Q: What is the target, and where does the antibody Fv meet it?

Target: MKAFSVVSPWGEKIASGQKTLEIRSWQPETLPMKNIALVQNEIRLTQKGQTDPNGAVVAIVDIVGCKPWIQSESRQAGCDESEFVAGYVAWELGNVRKLNQPVKAMAKRKFYSLSASEVKAVAACEMEASATPKVNNLNR

Starting Fv: VH: EVQLVESGGGLVQPGGSLRLSCAASGLTFSSYQDSWVRQAPGKGLEWVSVFLASWLQNNADSVKGRFTISRDNSKNTLYLQMNSLRAEDTAVYYCARGDTSGKIDVWGQGTTVTVSS VL: DIQMTQSPSSLSASVGDRVTITCRASQSVSSYLNWYQQKPGKAPKLLIYAASSLQSGVPSRFSGSGSGTDFTLTISSLQPEDFAIYYCQEIDKDLLTETFGPGTKVDIK

Predicted structure:
């Protein structure tokens, strides 16, 4: 099972549906990518080979597209427009399946494979329904 | 015109703290790549820290865990909080601004930090 | 974690000489490679960005080339105002690093 890492709290925002774009300086080699483990970790990984043992799988996602990130899409990236940075790409996320319980996993850079024990633990975990939007259902 | 002015340098004992400020005029820091670069006496340039957004920043390994970069867009000011200072942190500290393509073309004149007992 | 080296560490040259300075990265960098000139008591001045793009207001005698791990700054005809220290700098937008080379001093012969 392939995985990628995001630093807290951005993984939780993806899992809940608040963040639908993941912002990166690089794009996936092939698209779409299906059934990718989303690992949320505590520190930004800034060196090749660096890992964070305090990671956890919080959701399974698909990566369905990649496009230039534009300022009007800041909210979809989970930030306001004052936090926009030009020259980055947006990964379009879909089919988000939040785990009922986070599963411990070693966080690594870029795309990587989960260990056999990590995959087994994820497979044993129940998934919640796709993340729901914020509750403003009384507004039309 | 466009100007960056560093302040907050001074003499401090090892283990002490300082906060450097970089005020911009004629330009805004928001949406730009902002950096601190230092130069020890008689030595070369050393990158210290970079800030692009509250979610996108980094420090050099030599200062990681001790220094924190931040930006206040409402004050158009970049900061460097320096803790647990060491003698080897003695340098002139420059503030610099670049576009997000890595073109770093606006520099301040520097502020001097001296760490000695 | 990128290590940058420059060669030579210093050189002596005469006005009118062609000067070549090299910069080497310990691992491949993108075309985010800058060159700076620094004179005593002054802030660095950007000469070249993106390995080969000439900064506005910089004389055309300065040029940059290279990719991957090896980069070159060339001064086609050295002028009296070009005696300074020259630095390369890599910028990595993924790792968020801005590592400098150790510098090359260009002195009058």
């Amino acid at each position: 099972m392939k995985a990628f890492s995001v630093v807290s709290p951005w993984g939780e925002k993806i899992a809940s549906g608040q963040k639908t774009l993941e912002i990166r300086s690089w794009q996936p080699e092939t698209l779409p990518m299906k059934n990718i483990a989303l690992v949320q970790n505590e520190i930004r990984l800034t060196q090749k080979g660096q890992t964070d043992p305090n990671g956890a799988v919080v959701a399974i996602v698909d990566i369905v597209g990649c496009k230039p990130w534009i300022q009007s899409e800041s909210r979809q990236a989970g930030c306001d427009e004052s936090e926009f940075v030009a020259g980055y790409v947006a990964w379009e996320l879909g089919n988000v399946r939040k785990l009922n319980q986070p599963v411990k996993a070693m966080a690594k850079r870029k795309f990587y494979s989960l260990s056999a024990s990590e995959v087994k633990a994820v497979a044993a975990c129940e998934m919640e329904a796709s993340a729901t939007p914020k509750v403003n259902n009384l507004n039309r | 015109e466009v100007q960056l002015v560093e302040s907050g340098g001074g003499l401090v004992q090892p283990g002490g703290s300082l906060r450097l400020s970089c005020a911009a005029s004629g330009l805004t820091f928001s949406s730009y790549q902002d950096s601190w670069v230092r130069q020890a006496p008689g030595k070369g340039l050393e990158w210290v820290s970079v800030f692009l957004a509250s979610w996108l920043q980094n420090n050099a390994d030599s200062v990681k865990g001790r220094f924190t970069i931040s930006r206040d867009n409402s004050k158009n000011t970049l900061y460097l909080q320096m803790n647990s200072l060491r003698a080897e942190d003695t340098a002139v500290y420059y503030c610099a601004r670049g576009d997000t393509s890595g073109k770093i073309d606006v520099w301040g004149q520097g502020t001097t930090v001296t760490v000695s007992s | 974690d990128i290590q940058m080296t420059q060669s030579p560490s210093s050189l002596s040259a005469s006005v009118g000489d062609r000067v070549t300075i090299t910069c080497r990265a310990s691992q491949s960098v993108s075309s985010y490679l800058n060159w700076y000139q620094q004179k005593p008591g002054k802030a660095p001045k950007l000469l070249i960005y993106a390995a080969s793009s000439l900064q506005s207001g910089v004389p055309s005698r300065f040029s940059g080339s290279g990719s991957g791990t090896d980069f070159t700054l060339t001064i086609s005809s050295l002028q009296p105002e070009d005696f300074a220290i020259y630095y390369c700098q890599e910028i990595d937008k993924d790792l968020l690093t801005e590592t400098f080379g150790p510098g090359t001093k260009v002195d009058i012969k």

A: It is an ASCH domain-containing protein from Photobacterium. The site is mostly loops: heavy CDR-H2 meets Trp10, Glu83 and Val85, while light CDR-L3 meets Arg44, Tyr88 and Arg109. Binder residues are marked heavy or light, unmarked ones are the target's, and numbering is sequential along each chain. All structures and outcomes here are computed, not measured.

Q: The first trial is heavy S31D+N58D. Heavy Ser31 grazes Phe84, and heavy Asn58 rests against Thr46. What happens?

A: Predicted affinity falls sharply relative to the template, meaning the best design so far. No reliable pose emerges, so contacts cannot explain the loss.

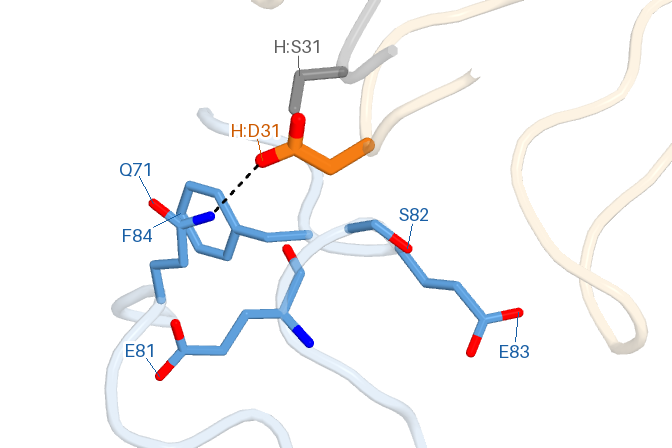
Heavy S31D near Glu83 and Phe84, with the old side chain gray, the new one orange and target residues blue. Here and below, any dashes link polar atoms that lie close in one sampled model; only those that persist from model to model count as bonds in the text.

Q: What about heavy N58S+T100S? Heavy Asn58 touches Thr46, while heavy Thr100 lies against Val85 and hydrogen-bonds to Ala86's backbone.

A: The modelled interaction gets weaker. Heavy Ser58 only skims Arg44 and Thr46, and heavy Ser100 only skims Ala86. The smaller side chains probably pack less well.

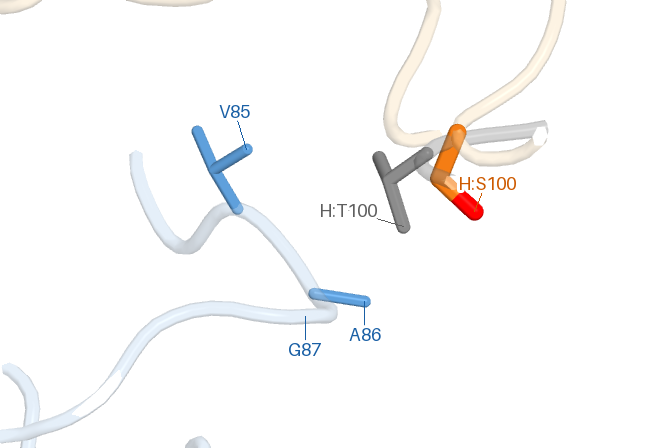
Heavy T100S beside Val85 and Ala86.

Q: In light L95I+L96D, the first leucine contacts Thr46, Gln47 and Arg109, and the second Arg44. How does it fare?

A: It badly underperforms in silico, without a dependable pose. Aspartate might seem to suit Arg44, but the leucines' shape and nonpolar surface may matter more.

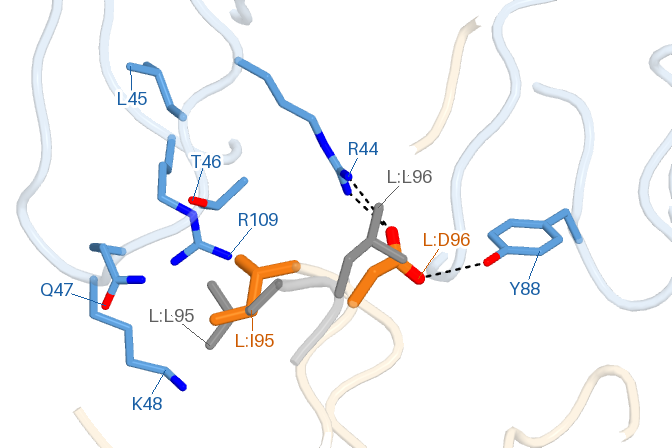
Light L95I+L96D near Arg44, Thr46 and Arg109.

Q: Heavy Q57D + light L95W replaces that first leucine and a glutamine brushing Arg44. What is predicted?

A: The pair is expected to reduce affinity greatly. The Fv's placement is uncertain, though tryptophan may be too bulky here.

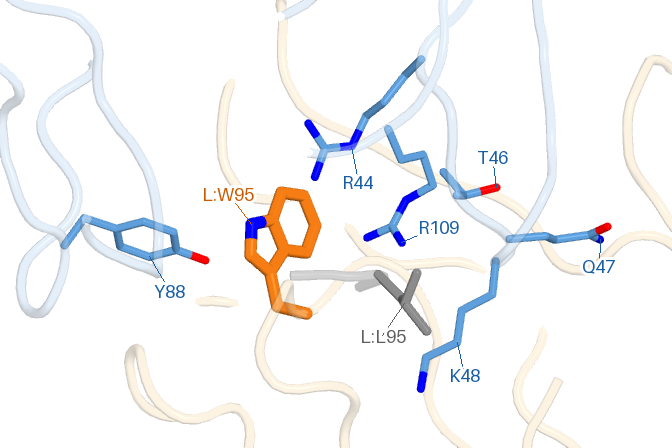
Light L95W overlaid on the template's pose, near Thr46, Gln47 and Arg109.

Q: And heavy S54D+L56Y? Heavy Ser54 hydrogen-bonds to Glu83, and heavy Leu56 leans on Tyr88.

A: The modelled interaction gets much weaker, and no clear arrangement appears. Repulsion between the aspartate and Glu83 is plausible, but the tyrosine could contribute.

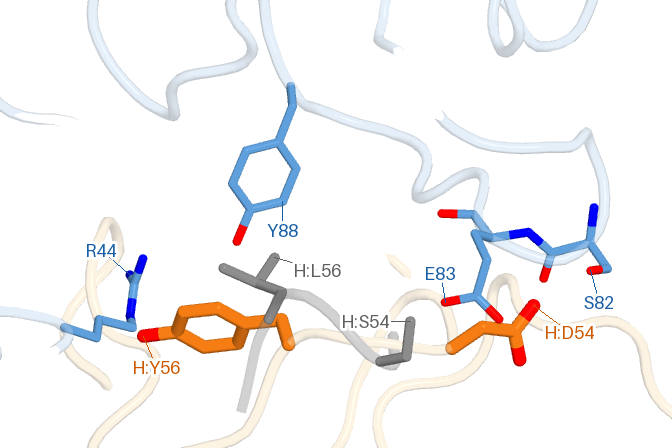
Heavy S54D+L56Y overlaid on the template's pose, near Glu83 and Tyr88.

Q: Heavy A53G+N58E changes an alanine against Glu83 and the asparagine against Thr46. What follows?

A: Predicted affinity falls steeply, leaving no trustworthy contacts. Glycine may loosen CDR-H2, or the glutamate may fit poorly.

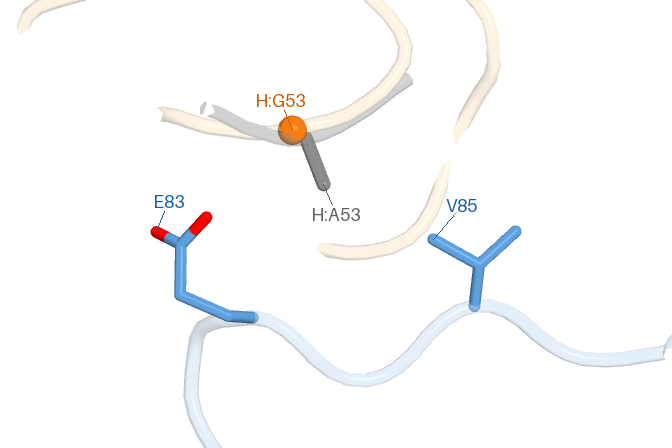
Heavy A53G superposed on the template's pose, beside Glu83 and Val85.

Q: Heavy S54Y + light L96F puts aromatics in place of the serine bonded to Glu83 and the leucine on Arg44. With what effect?

A: It is predicted to diminish binding severely. With the pose unresolved, crowding by the rings is only a guess.

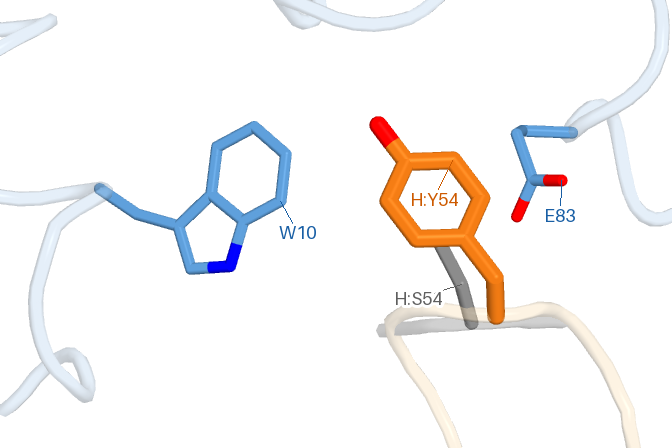
Heavy S54Y superposed on the template's pose, near Trp10 and Glu83.

Q: Heavy Q33R+S101D alters residues with no consistent target contact. How does it compare?

A: It outperforms the template in silico and replaces it. Heavy Arg33 grazes Tyr88, while heavy Asp101 still lacks a stable contact. Heavy Trp55 gains packing against Val85, and light Asp94 touches and hydrogen-bonds to Trp26 while losing its Lys110 salt bridge. The benefit may be indirect, through loop positioning, and neither mutation can be credited alone.

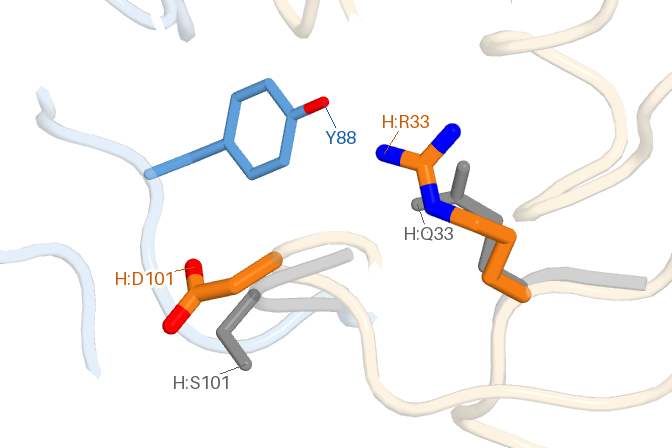
Heavy Q33R+S101D with Tyr88.

Q: Next is heavy L52I + light D94G. The leucine sits against Val85, and the aspartate engages Trp26 and forms a salt bridge with Arg109. The result?

A: Predicted affinity falls a long way, with no credible pose. Glycine cannot supply the aspartate's side-chain bonds, which may be part of the cause.

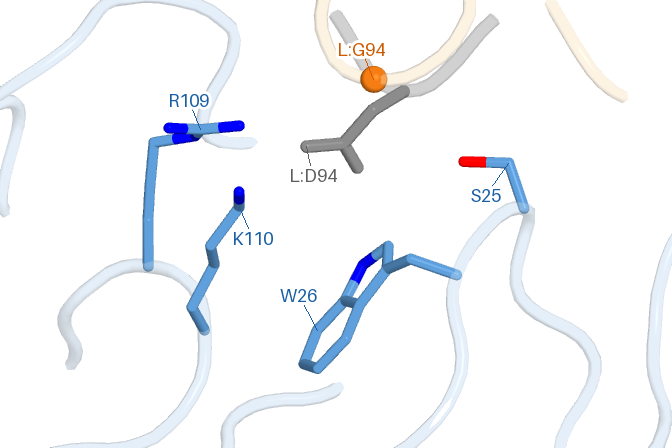
Light D94G placed on the template's pose, near Trp26 and Arg109.

Q: What of heavy S30P+R33G? Heavy Ser30 has no regular partner, and heavy Arg33 just reaches Tyr88.

A: Predicted affinity is about level, so the template stays. Neither new residue keeps a target contact. Heavy Ser31 gains a hydrogen bond to Ala86's backbone and heavy Leu52 reaches Tyr88, while light Asp94 loses its Trp26 hydrogen bond. The arginine seems dispensable here.

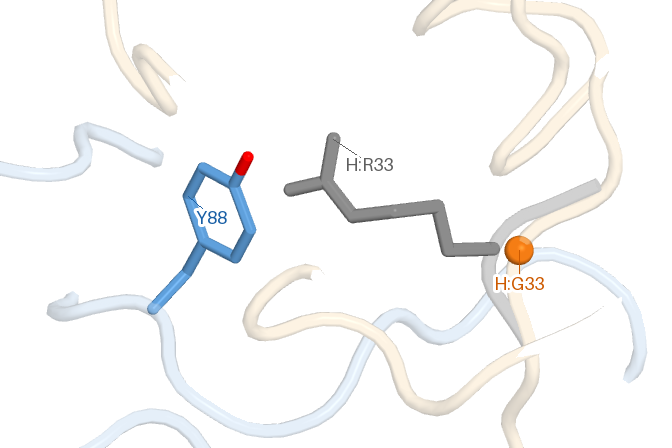
Heavy R33G with Tyr88.

Q: Heavy L56F + light D94E enlarges the leucine on Val85 and Tyr88 and the aspartate at Trp26 and Arg109. What happens?

A: The modelled interaction gets far weaker, and the complex has no settled geometry. Both mutations keep their chemical class, suggesting that size matters at one or both positions.

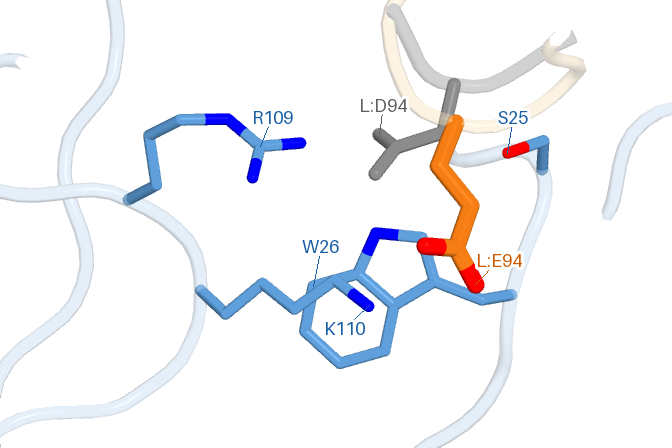
Light D94E placed on the template's pose, near Trp26 and Arg109.

Q: And heavy S31W+L52G, at the serine skimming Phe84 and the leucine against Val85?

A: A large drop in affinity is predicted. No reliable pose shows why, though glycine presumably gives up nonpolar contact with Val85.

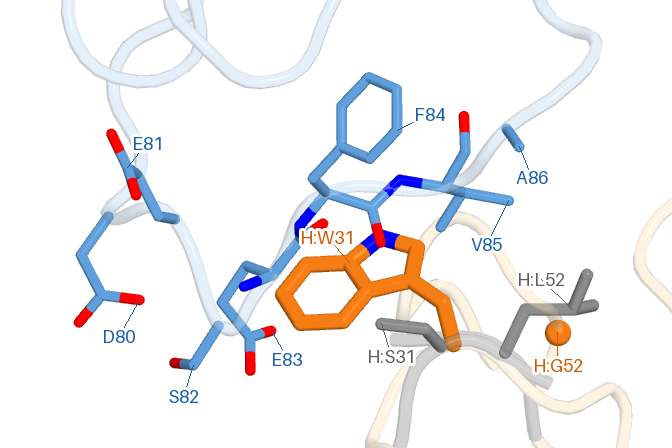
Heavy S31W+L52G overlaid on the template's pose, near Phe84 and Val85.

Q: Heavy S54R+L56F replaces the serine bonded to Glu83 and the leucine on Val85 and Tyr88. How does that go?

A: It underperforms in silico by a wide margin. Heavy Arg54 forms a salt bridge with Glu83, and heavy Phe56 contacts Arg44 and Tyr88. However, heavy Trp55 loses Val85 and its bond to Glu83's backbone, and light Leu96 loses Arg44. The larger residues apparently displace useful neighbours.

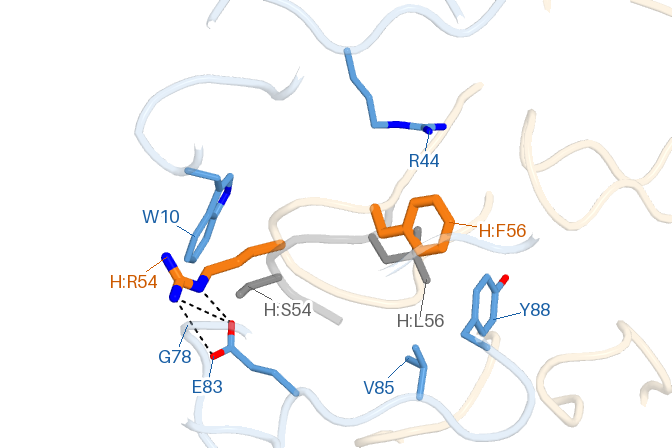
Heavy S54R+L56F among Arg44, Glu83 and Tyr88.

Q: Heavy A53V + light D94N changes the alanine on Glu83 and the aspartate at Trp26 and Arg109. What is expected?

A: It is expected to reduce affinity drastically. Heavy Val53 still touches Glu83, but light Asn94 makes only a backbone hydrogen bond to Arg44. Heavy Leu56 also loses Val85, and light Leu95 loses Arg109. Removing the charge may unsettle CDR-L3, although the valine could share the blame.

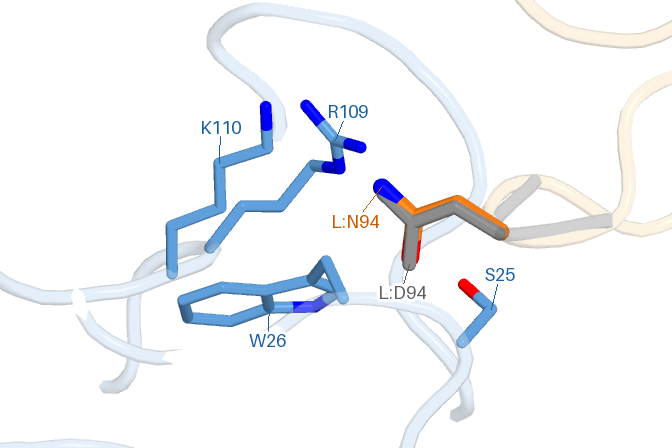
Light D94N near Trp26, Arg109 and Lys110.

Q: What about heavy S54N + light L96V, at the serine bonded to Glu83 and the leucine against Arg44?

A: Predicted affinity falls heavily, and the pose is indeterminate. Even these modest substitutions may disturb a close fit.

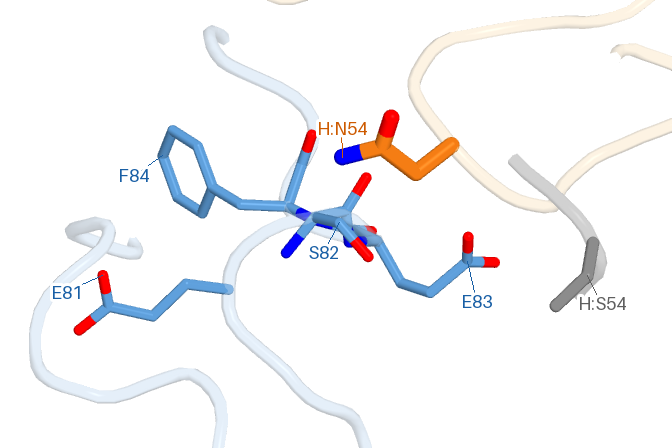
Heavy S54N superposed on the template's pose, near Ser82 and Glu83.

Q: In heavy W55M+D105G, the tryptophan contacts Trp10, Ile23, Trp69 and Val85 and hydrogen-bonds to Glu83's backbone. The aspartate has no lasting target contact. What results?

A: The pair is predicted to boost binding, and this becomes the template. Heavy Met55 nestles against Trp10, Ala77, Gly78 and Cys79, while heavy Gly105 stays unengaged. Heavy Ser54 gains Trp10, heavy Leu56 trades Val85 for Ile23, heavy Asn58 trades Thr46 for Arg44, and heavy Asp61 loses its Gln47 hydrogen bond. Flexible methionine may let CDR-H2 seat better, but its effect is not separated from the glycine's.

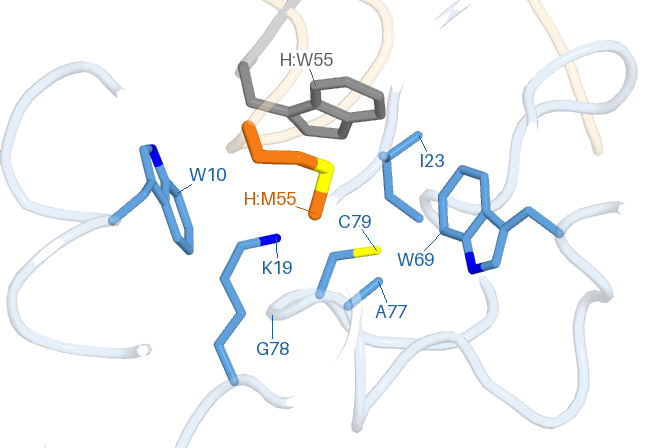
Heavy W55M among Trp10, Trp69, Ala77 and Cys79.

Q: And heavy Y32E+S54D? The tyrosine brushes Val85, while the serine touches Trp10 and bonds to Glu83.

A: The modelled interaction gets far weaker, with no convincing pose. Added negative charge near Glu83 is again a possible cause.

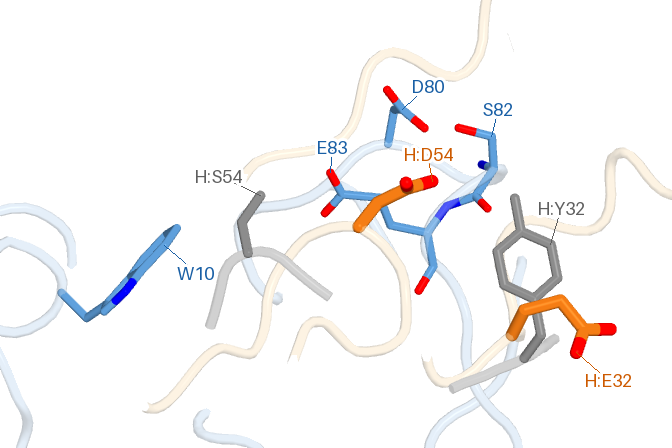
Heavy Y32E+S54D overlaid on the template's pose, near Trp10, Asp80 and Glu83.

Q: Which design is best overall?

A: The one carrying heavy Q33R+W55M+S101D+D105G. It far outperforms the start in silico, and its interface is predicted with confidence.

Final Fv: VH: EVQLVESGGGLVQPGGSLRLSCAASGLTFSSYRDSWVRQAPGKGLEWVSVFLASMLQNNADSVKGRFTISRDNSKNTLYLQMNSLRAEDTAVYYCARGDTDGKIGVWGQGTTVTVSS VL: DIQMTQSPSSLSASVGDRVTITCRASQSVSSYLNWYQQKPGKAPKLLIYAASSLQSGVPSRFSGSGSGTDFTLTISSLQPEDFAIYYCQEIDKDLLTETFGPGTKVDIK

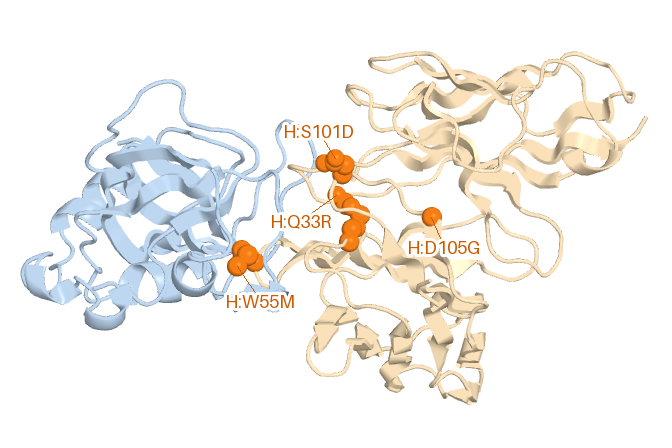
The final complex, with the target pale blue, the binder pale orange and side chains differing from the start as orange spheres.

Q: What does this target want from a binder?

A: The predictions favor a compact, largely nonpolar CDR-H2: heavy Leu52 on Val85, heavy Ala53 on Glu83, flexible heavy Met55 by Trp10, and heavy Leu56 on Ile23 and Tyr88. Among them, heavy Ser54 supplies a small hydrogen-bonding partner for Glu83.

In CDR-L3 they favor light Lys93 against Tyr88, short, acidic light Asp94 bonding to Ser25 and Trp26, and aliphatic light Leu95 and light Leu96 against Thr46 and Arg44 respectively.

They disfavor enlarging or charging heavy Ser54, aromatics in place of heavy Leu56, and the replacements tried at heavy Leu52, heavy Ala53, heavy Asn58 and light positions 94 to 96. Because every trial pairs mutations, these single-position preferences remain inferences.